Q: The target is a bacterial EndoU nuclease domain-containing protein from Bacteroidota, possibly just one domain of it: MFPATWSNSKIMHAVSNVAINNQWVQQTGRAGAALTRSGHPVRFVVEGIYEGTKIRVIMTHTEIITAFTIR

The starting nanobody, numbered sequentially along its chain, is: QVQLVESGGGLVQTGGSLRLSCAASGRTSSTFTMGWFRQAPGKEREFVSSIIWFNGLTFYANSVKGRFTISRDNAKNTVYLQMNSLKAEDTAVYYCAAASIASFFRSPHDNMDYWGQGTQVTVSS

Backbone model:
């Protein structure tokens, strides 16, 4: 889980920081496509460390799906 | 506040090309993504293409992939949509749109903060 000392605002800042400073790795769909052939948004995984906490973000071209800490 | 001004729309024949421009002005320093949507009469507005500002990653609707190319000019805060091999179904009002970093990451279902007034593209045979 995120550090207990992090406010919701700090969590969102950390997630944003990871997303803009690390490589986006495509998980579904064809390169450059916004949607899979079945019409679902193409997903990306982005991982990075913010203030010692490793964070994984799952996102599409329009939104964050989820974000969580990893070991 | 960000203002978006589209240009480059018009009448073009099937198979032709057109380039749309969208200039952003105002408080543009926090822009996360810019892109294009279109709306044909009687249809819902649909996503066409977008570019993530900080890394240049581009996205296309499947219906335009391979025919349209989005690009940017960082110095001018401007995005372009090069539209090739135009078809009748590309006829629509094209809207430029932008989202800030804060909005994109704080509001998962509200991904565009600013919209231009639109530019008409008409593809005739």
């Amino acid at each position: 889980m995120f550090p207990a000392t992090w406010s919701n605002s700090k969590i969102m800042h950390a997630v944003s920081n990871v997303a803009i400073n690390n490589q986006w790795v495509q998980q579904t769909g064809r390169a450059g496509a916004a949607l899979t052939r079945s019409g679902h948004p193409v997903r990306f995984v982005v991982e990075g460390i913010y203030e010692g906490t490793k964070i994984r973000v799952i996102m599409t071209h329009t939104e964050i799906i989820t974000a969580f800490t990893i070991r | 506040q960000v203002q978006l001004v589209e240009s480059g729309g018009g009448l073009v024949q099937t198979g032709g090309s057109l380039r749309l421009s969208c200039a952003a002005s105002g408080r543009t320093s926090s822009t996360f993504t810019m892109g294009w949507f279109r709306q044909a009469p009687g249809k819902e507005r649909e996503f066409v293409s977008s570019i993530i500002w900080f890394n240049g990653l581009t996205f296309y609707a499947n219906s335009v992939k391979g025919r349209f190319t989005i690009s940017r000019d960082n110095a001018k805060n401007t995005v372009y949509l090069q539209m090739n091999s135009l078809k009748a179904e590309d006829t629509a009002v094209y809207y430029c749109a932008a989202a800030s970093i804060a909005s994109f990451f704080r509001s998962p279902h509200d991904n565009m903060d600013y919209w231009g007034q639109g530019t008409q593209v008409t593809v005739s045979s």

A: All structures and binding effects here come from computation, not experiment.

Q: The first design changes the binder's F32→Y in CDR1, where the phenylalanine rests against target I20 and W24. Does that leave binding intact?

A: No, it is predicted to impair binding. No reliable bound arrangement emerges. Tyrosine adds only a hydroxyl, so this greasy spot may lack either the room or a hydrogen-bond partner for it.

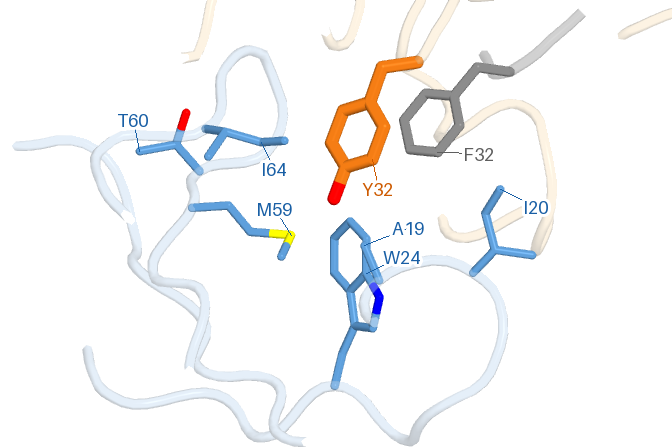
F32→Y is shown near target I20, W24 and M59, with the old side chain gray, the new one orange and target residues blue. Here and below, any dashes link polar atoms that lie close in one sampled model; the description keeps to bonds found in a majority of the models.

Q: Next come F59→R and N111→K. The binder's F59, in CDR2, lies against target A34, F44 and H61, and its N111, in CDR3, meets target T62. Tell me whether the pair binds better or worse than the starting design.

A: Worse, by prediction, and the binder's placement becomes uncertain. Putting a charge where a ring sat among aromatic residues could be costly, but the two changes cannot be judged separately.

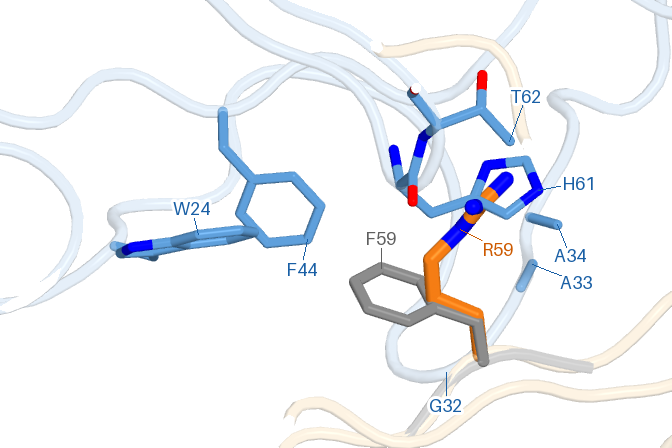
F59→R is overlaid on the earlier design's pose, near target A34, F44 and H61.

Q: The binder's L57, in CDR2, touches target W24 and F44, while its R106, in CDR3, only grazes target M12. Is L57→F with R106→K likely to strengthen binding?

A: No, it probably weakens it. The model gives no dependable complex. A rigid ring may fit beside the target's aromatics less easily than leucine, though the lysine could share the blame.

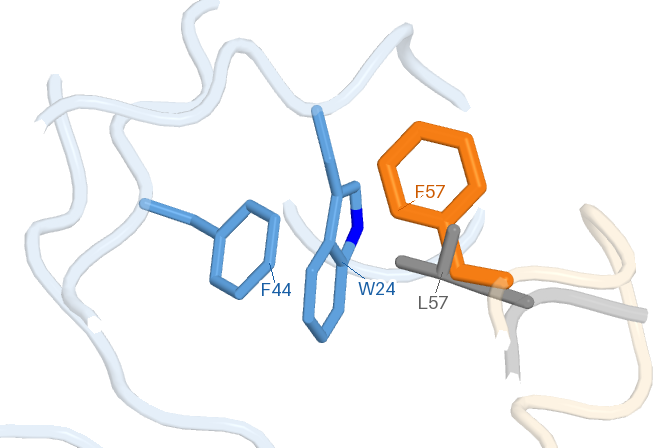
L57→F is shown with target W24 and F44.

Q: In CDR3, the binder's F104 contacts target M59, H61, T62 and E63, and N111 meets target T62. Do F104→L and N111→Y together leave binding intact?

A: Yes, and they improve predicted binding, so this becomes the running best. L104 keeps target M59, T62 and E63, gives up H61, and now touches I64, with which it forms a backbone-to-backbone hydrogen bond. Y111 finds no lasting contact. Elsewhere, binder S50 gains a hydrogen bond to target H61, and binder K65 leaves target A33. The smaller leucine may let the backbones draw together, although this pair alone cannot assign the credit.

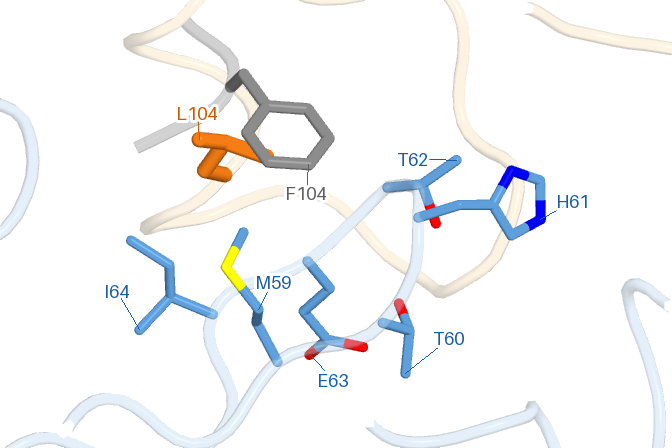
F104→L is shown beside the target stretch from M59 to I64.

Q: In that design, the binder's F105 sits against target M12, V15 and I64. Tell me whether F105→V makes binding better or worse than in the running best.

A: Much worse, in the prediction, with no trustworthy pose. Valine is hydrophobic too, but probably too short to span a patch that joins a target helix to the loop carrying I64.

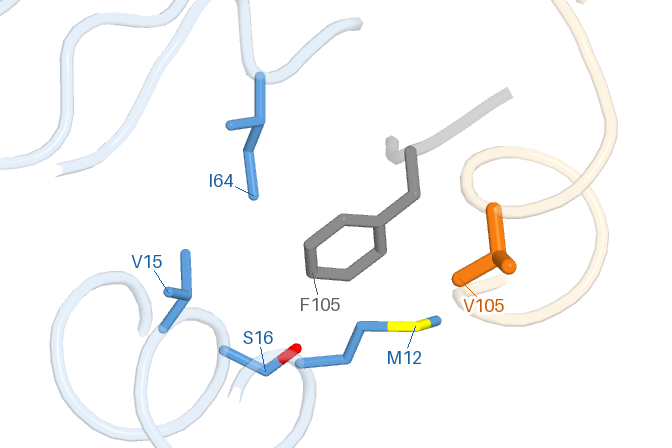
F105→V is overlaid on the earlier design's pose, with target M12, V15, S16 and I64.

Q: What about F105→L, at that same patch, together with I101→L, where the binder's isoleucine just brushes target S16? Is that likely to strengthen binding?

A: No, it probably weakens it greatly. Again the binder has no clear placement. The change at 101 may contribute, but the result fits the idea that position 105 needs a broad aromatic ring.

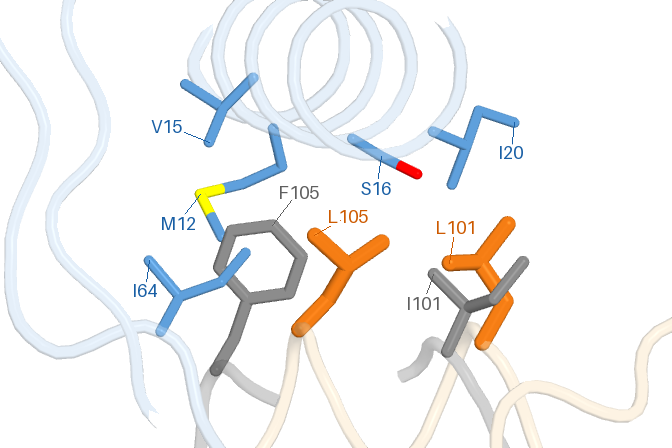
F105→L and I101→L are shown with target M12, V15, S16, I20 and I64.

Q: The binder's F54, in CDR2, covers target A19, I20 and W24. Does F54→L leave binding intact?

A: No, predicted binding is severely impaired, and no convincing complex forms. Leucine's branched shape may substitute poorly for a flat ring here. That need not mean only a ring will do.

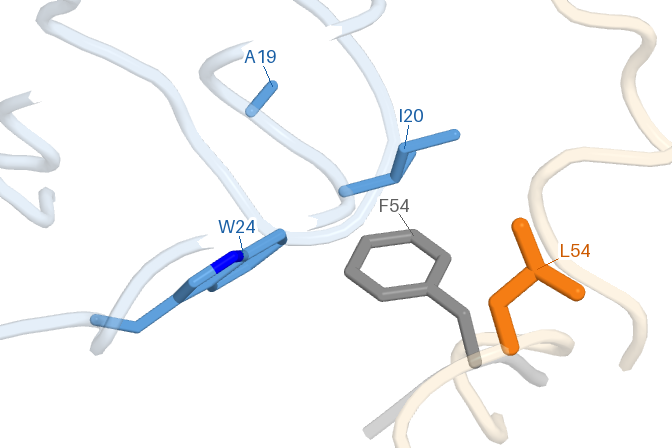
F54→L is shown with target A19, I20 and W24.

Q: Now take F59→L with F105→I. The binder's F59 lies on target A34, F44 and H61, and its F105 on target M12, V15 and I64. Tell me whether this binds better or worse than the running best.

A: Far worse, as computed, with the pose unresolved. Both changes keep hydrophobic character while removing a ring, which suggests that size and shape matter. Since position 105 is already sensitive, this says little about F59 alone.

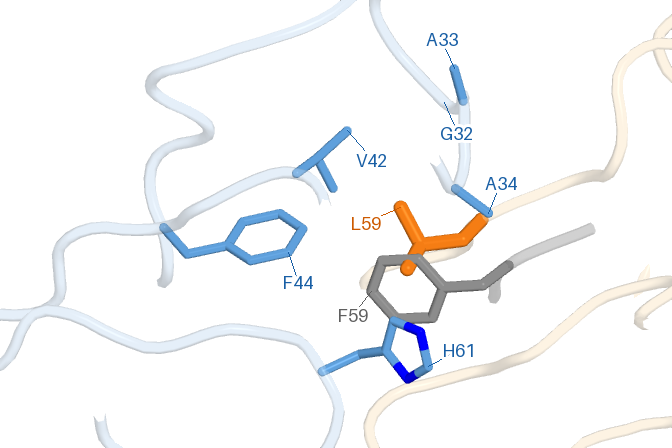
F59→L is shown near target A34, F44 and H61.

Q: Y111 in the running best has no consistent contact with the target. Is Y111→N, restoring the original residue, likely to strengthen binding?

A: Yes, likely, and this becomes the running best. N111 touches target T62 and hydrogen-bonds to it, and binder P108 regains contact with target E63. A short amide seems well matched to the threonine. This design differs from the start only by F104→L, so the leucine is predicted to help on its own.

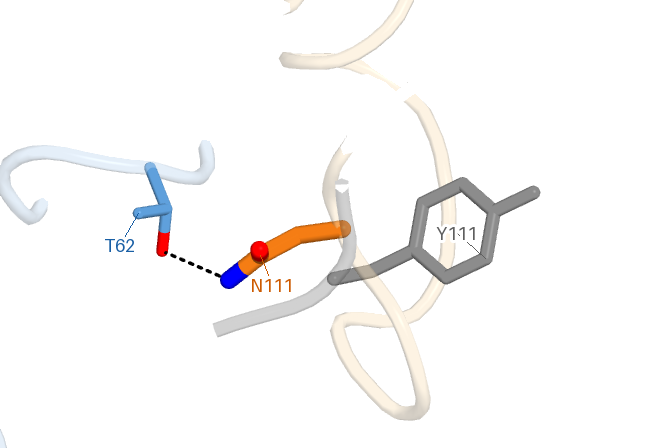
Y111→N is shown with target T62.

Q: The binder's L104 touches target M59, T62, E63 and I64, with its backbone bond to I64, and P108 rests on target E63. Do L104→V and P108→F leave binding intact?

A: No, they are predicted to impair it badly, leaving no credible pose. Valine branches close to the backbone and might disturb that bond, while phenylalanine might crowd the target's glutamate. Either could be responsible.

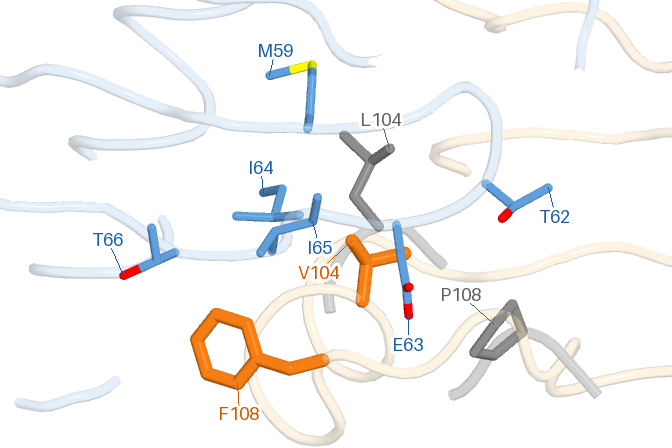
L104→V and P108→F are shown near target M59, T62, E63 and I64.

Q: Tell me whether P108→G alone, removing the proline that rests on target E63, leaves binding better or worse than in the running best.

A: Better, by prediction, and it is carried forward. G108 only skims target T62 and E63, and binder L104 loses its contact with E63, so the contacts do not explain the gain. Glycine may let CDR3 take a more comfortable shape.

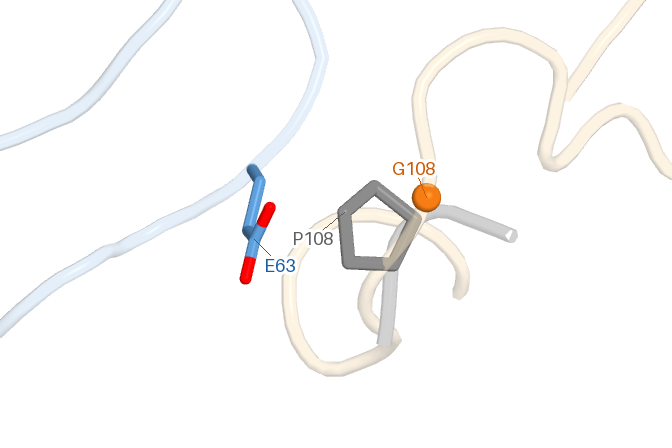
P108→G is shown with target E63.

Q: The binder's S103 makes only glancing contact with target T62. Is S103→L likely to strengthen binding?

A: No, it probably weakens it a great deal. Leucine likewise hardly reaches T62, and binder F105 loses a contact with target S16. The added bulk may distort CDR3, though such small contact differences hardly account for so large a drop.

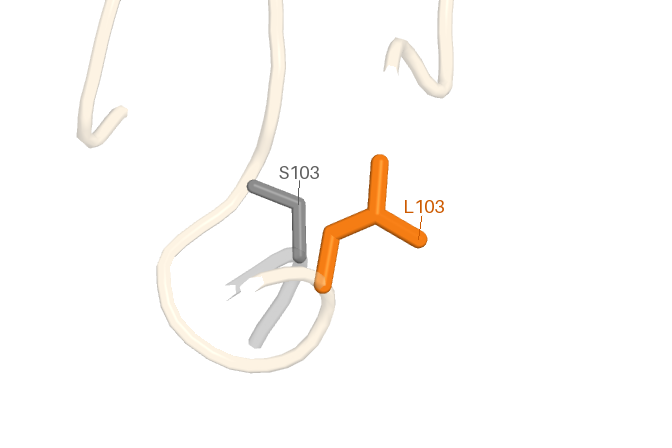
S103→L is shown, with no target residue close enough to be drawn.

Q: In the running best, F54 touches target I20 and W24, while L104 touches target M59, T62 and I64 and keeps its backbone bond. Do F54→I and L104→M leave binding intact?

A: No, they impair modelled binding. I54 retains target I20 but loses W24. M104 keeps the leucine's contacts and bond and adds target E63. Target S16 is now touched by binder I101 instead of F105. Losing the tryptophan contact with no new bond in return is a plausible cost, but the methionine is not cleared.

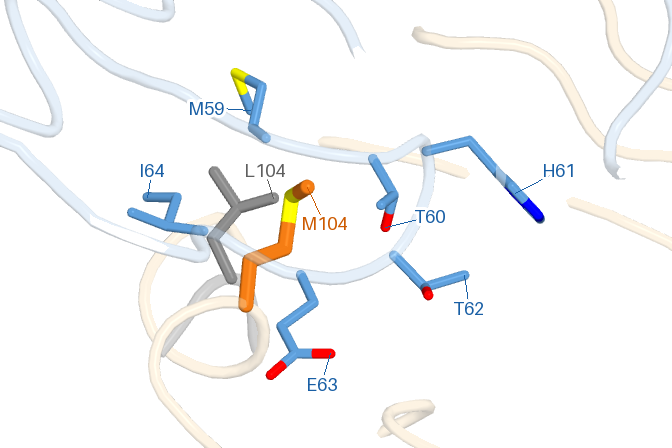
L104→M is shown beside target M59, T62, E63 and I64.

Q: Consider S50→N with F54→S, both in CDR2. The binder's S50 hydrogen-bonds to target H61, and F54 lies on target I20 and W24. Tell me whether this binds better or worse than the running best.

A: Better, as predicted, making it the new running best. N50 hydrogen-bonds to both the side chain and backbone of target H61. S54 still touches target I20 and now hydrogen-bonds to its backbone. Binder F59 picks up target W24, while L104 trades target M59 and T62 for E63.

Serine may supply what leucine and isoleucine could not: a polar bond to offset the lost ring. The asparagine's longer reach could matter as much, and neither change is seen alone.

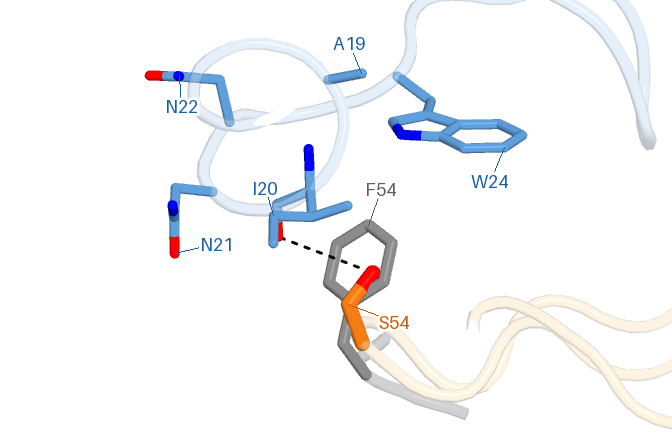
F54→S is shown near target A19, I20, N21, N22 and W24.

Q: The binder's F32 now nestles among target I20, W24, M59 and T62, and N50 bonds to target H61. Is F32→L with N50→W likely to strengthen binding?

A: No, it probably weakens it sharply, and the model cannot settle on a complex. Leucine may underfill the space around position 32, while tryptophan is probably too bulky to reproduce the asparagine's bonds. Their effects cannot be separated.

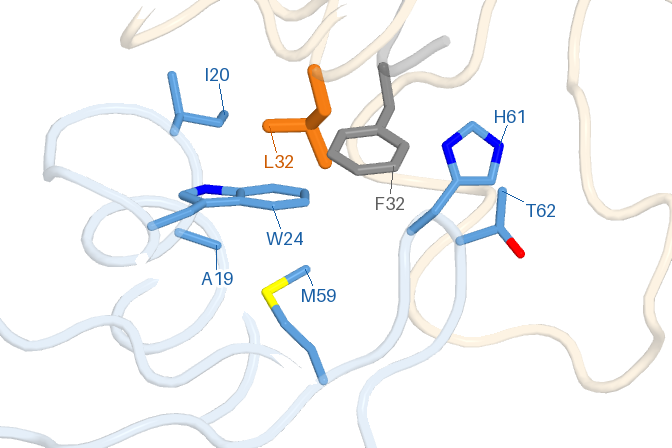
F32→L is shown near target I20, W24, M59 and T62.

Q: The binder's I101 lightly brushes target S16 and I20, and its R106 just reaches target E63. Do I101→L and R106→G leave binding intact?

A: No, predicted binding is impaired. L101 sits more firmly on target I20, and G106 remains marginal to E63. However, binder S54 loses its bond to the I20 backbone, and F105 loses target S16. The new contact may displace better ones, or removing arginine may cost an attraction to the glutamate.

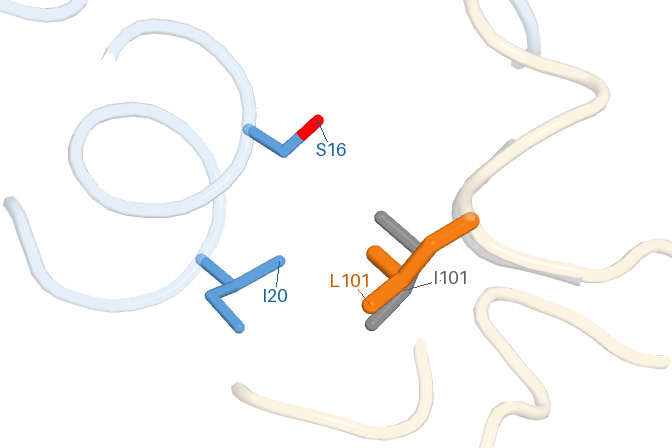
I101→L is shown with target S16 and I20.

Q: The binder's L57 leans on target W24, and G108 is at the fringe of target E63. Tell me whether L57→R with G108→V binds better or worse than the running best.

A: Much worse, according to the prediction. R57 touches target W24 and F44, binder F59 regains target A34, and V108 still scarcely meets E63. Added contacts therefore do not explain the result. Arginine's charge may be poorly accommodated, or valine may restrict a loop that benefits from glycine.

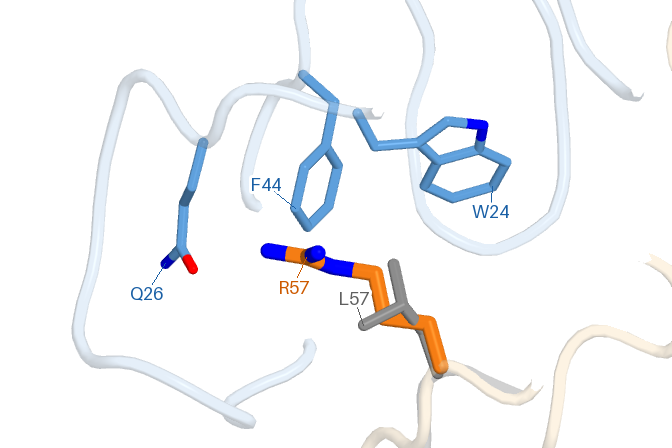
L57→R is shown with target W24, Q26 and F44.

Q: Which design is best overall?

A: The one carrying S50→N, F54→S, F104→L and P108→G, with N111 restored. Its predicted binding is far better than the start's, and its interface is modelled with confidence.

Its sequence is: QVQLVESGGGLVQTGGSLRLSCAASGRTSSTFTMGWFRQAPGKEREFVSNIIWSNGLTFYANSVKGRFTISRDNAKNTVYLQMNSLKAEDTAVYYCAAASIASLFRSGHDNMDYWGQGTQVTVSS

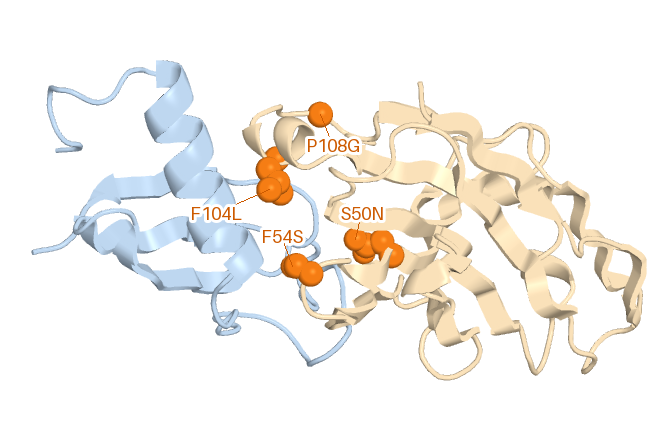
The final complex shows the target in pale blue, the binder in pale orange and the side chains that differ from the start as orange spheres.

Q: What does this target want from a binder?

A: The predictions favor hydrophobic cover with well-placed hydrogen bonds. Phenylalanine suits binder position 105, against target M12, V15, S16 and I64, and position 32, against target I20, W24, M59 and T62. Binder I52, L57 and F59 also surround target W24, with F59 extending to target F44 and H61. Leucine is favored over phenylalanine at 104, where the backbone pairs with target I64.

Small polar side chains are favored as a pair at binder positions 50 and 54, bonding to target H61 and the I20 backbone. Asparagine is preferred to tyrosine at 111, and glycine to proline at 108. The framework contributes too, though it is never varied: binder F47 meets target A34 and H61, while binder Y60 and K65 hydrogen-bond to the backbone of the target's A31 to A34 loop.

The predictions argue against shrinking F105, adding a hydroxyl to F32, or putting leucine at 54 or 103. Evidence against charges at 57 and 59 and bulk at 50 and 108 is less direct, because it comes from paired changes. Throughout, fit appears to matter more than simply adding contacts.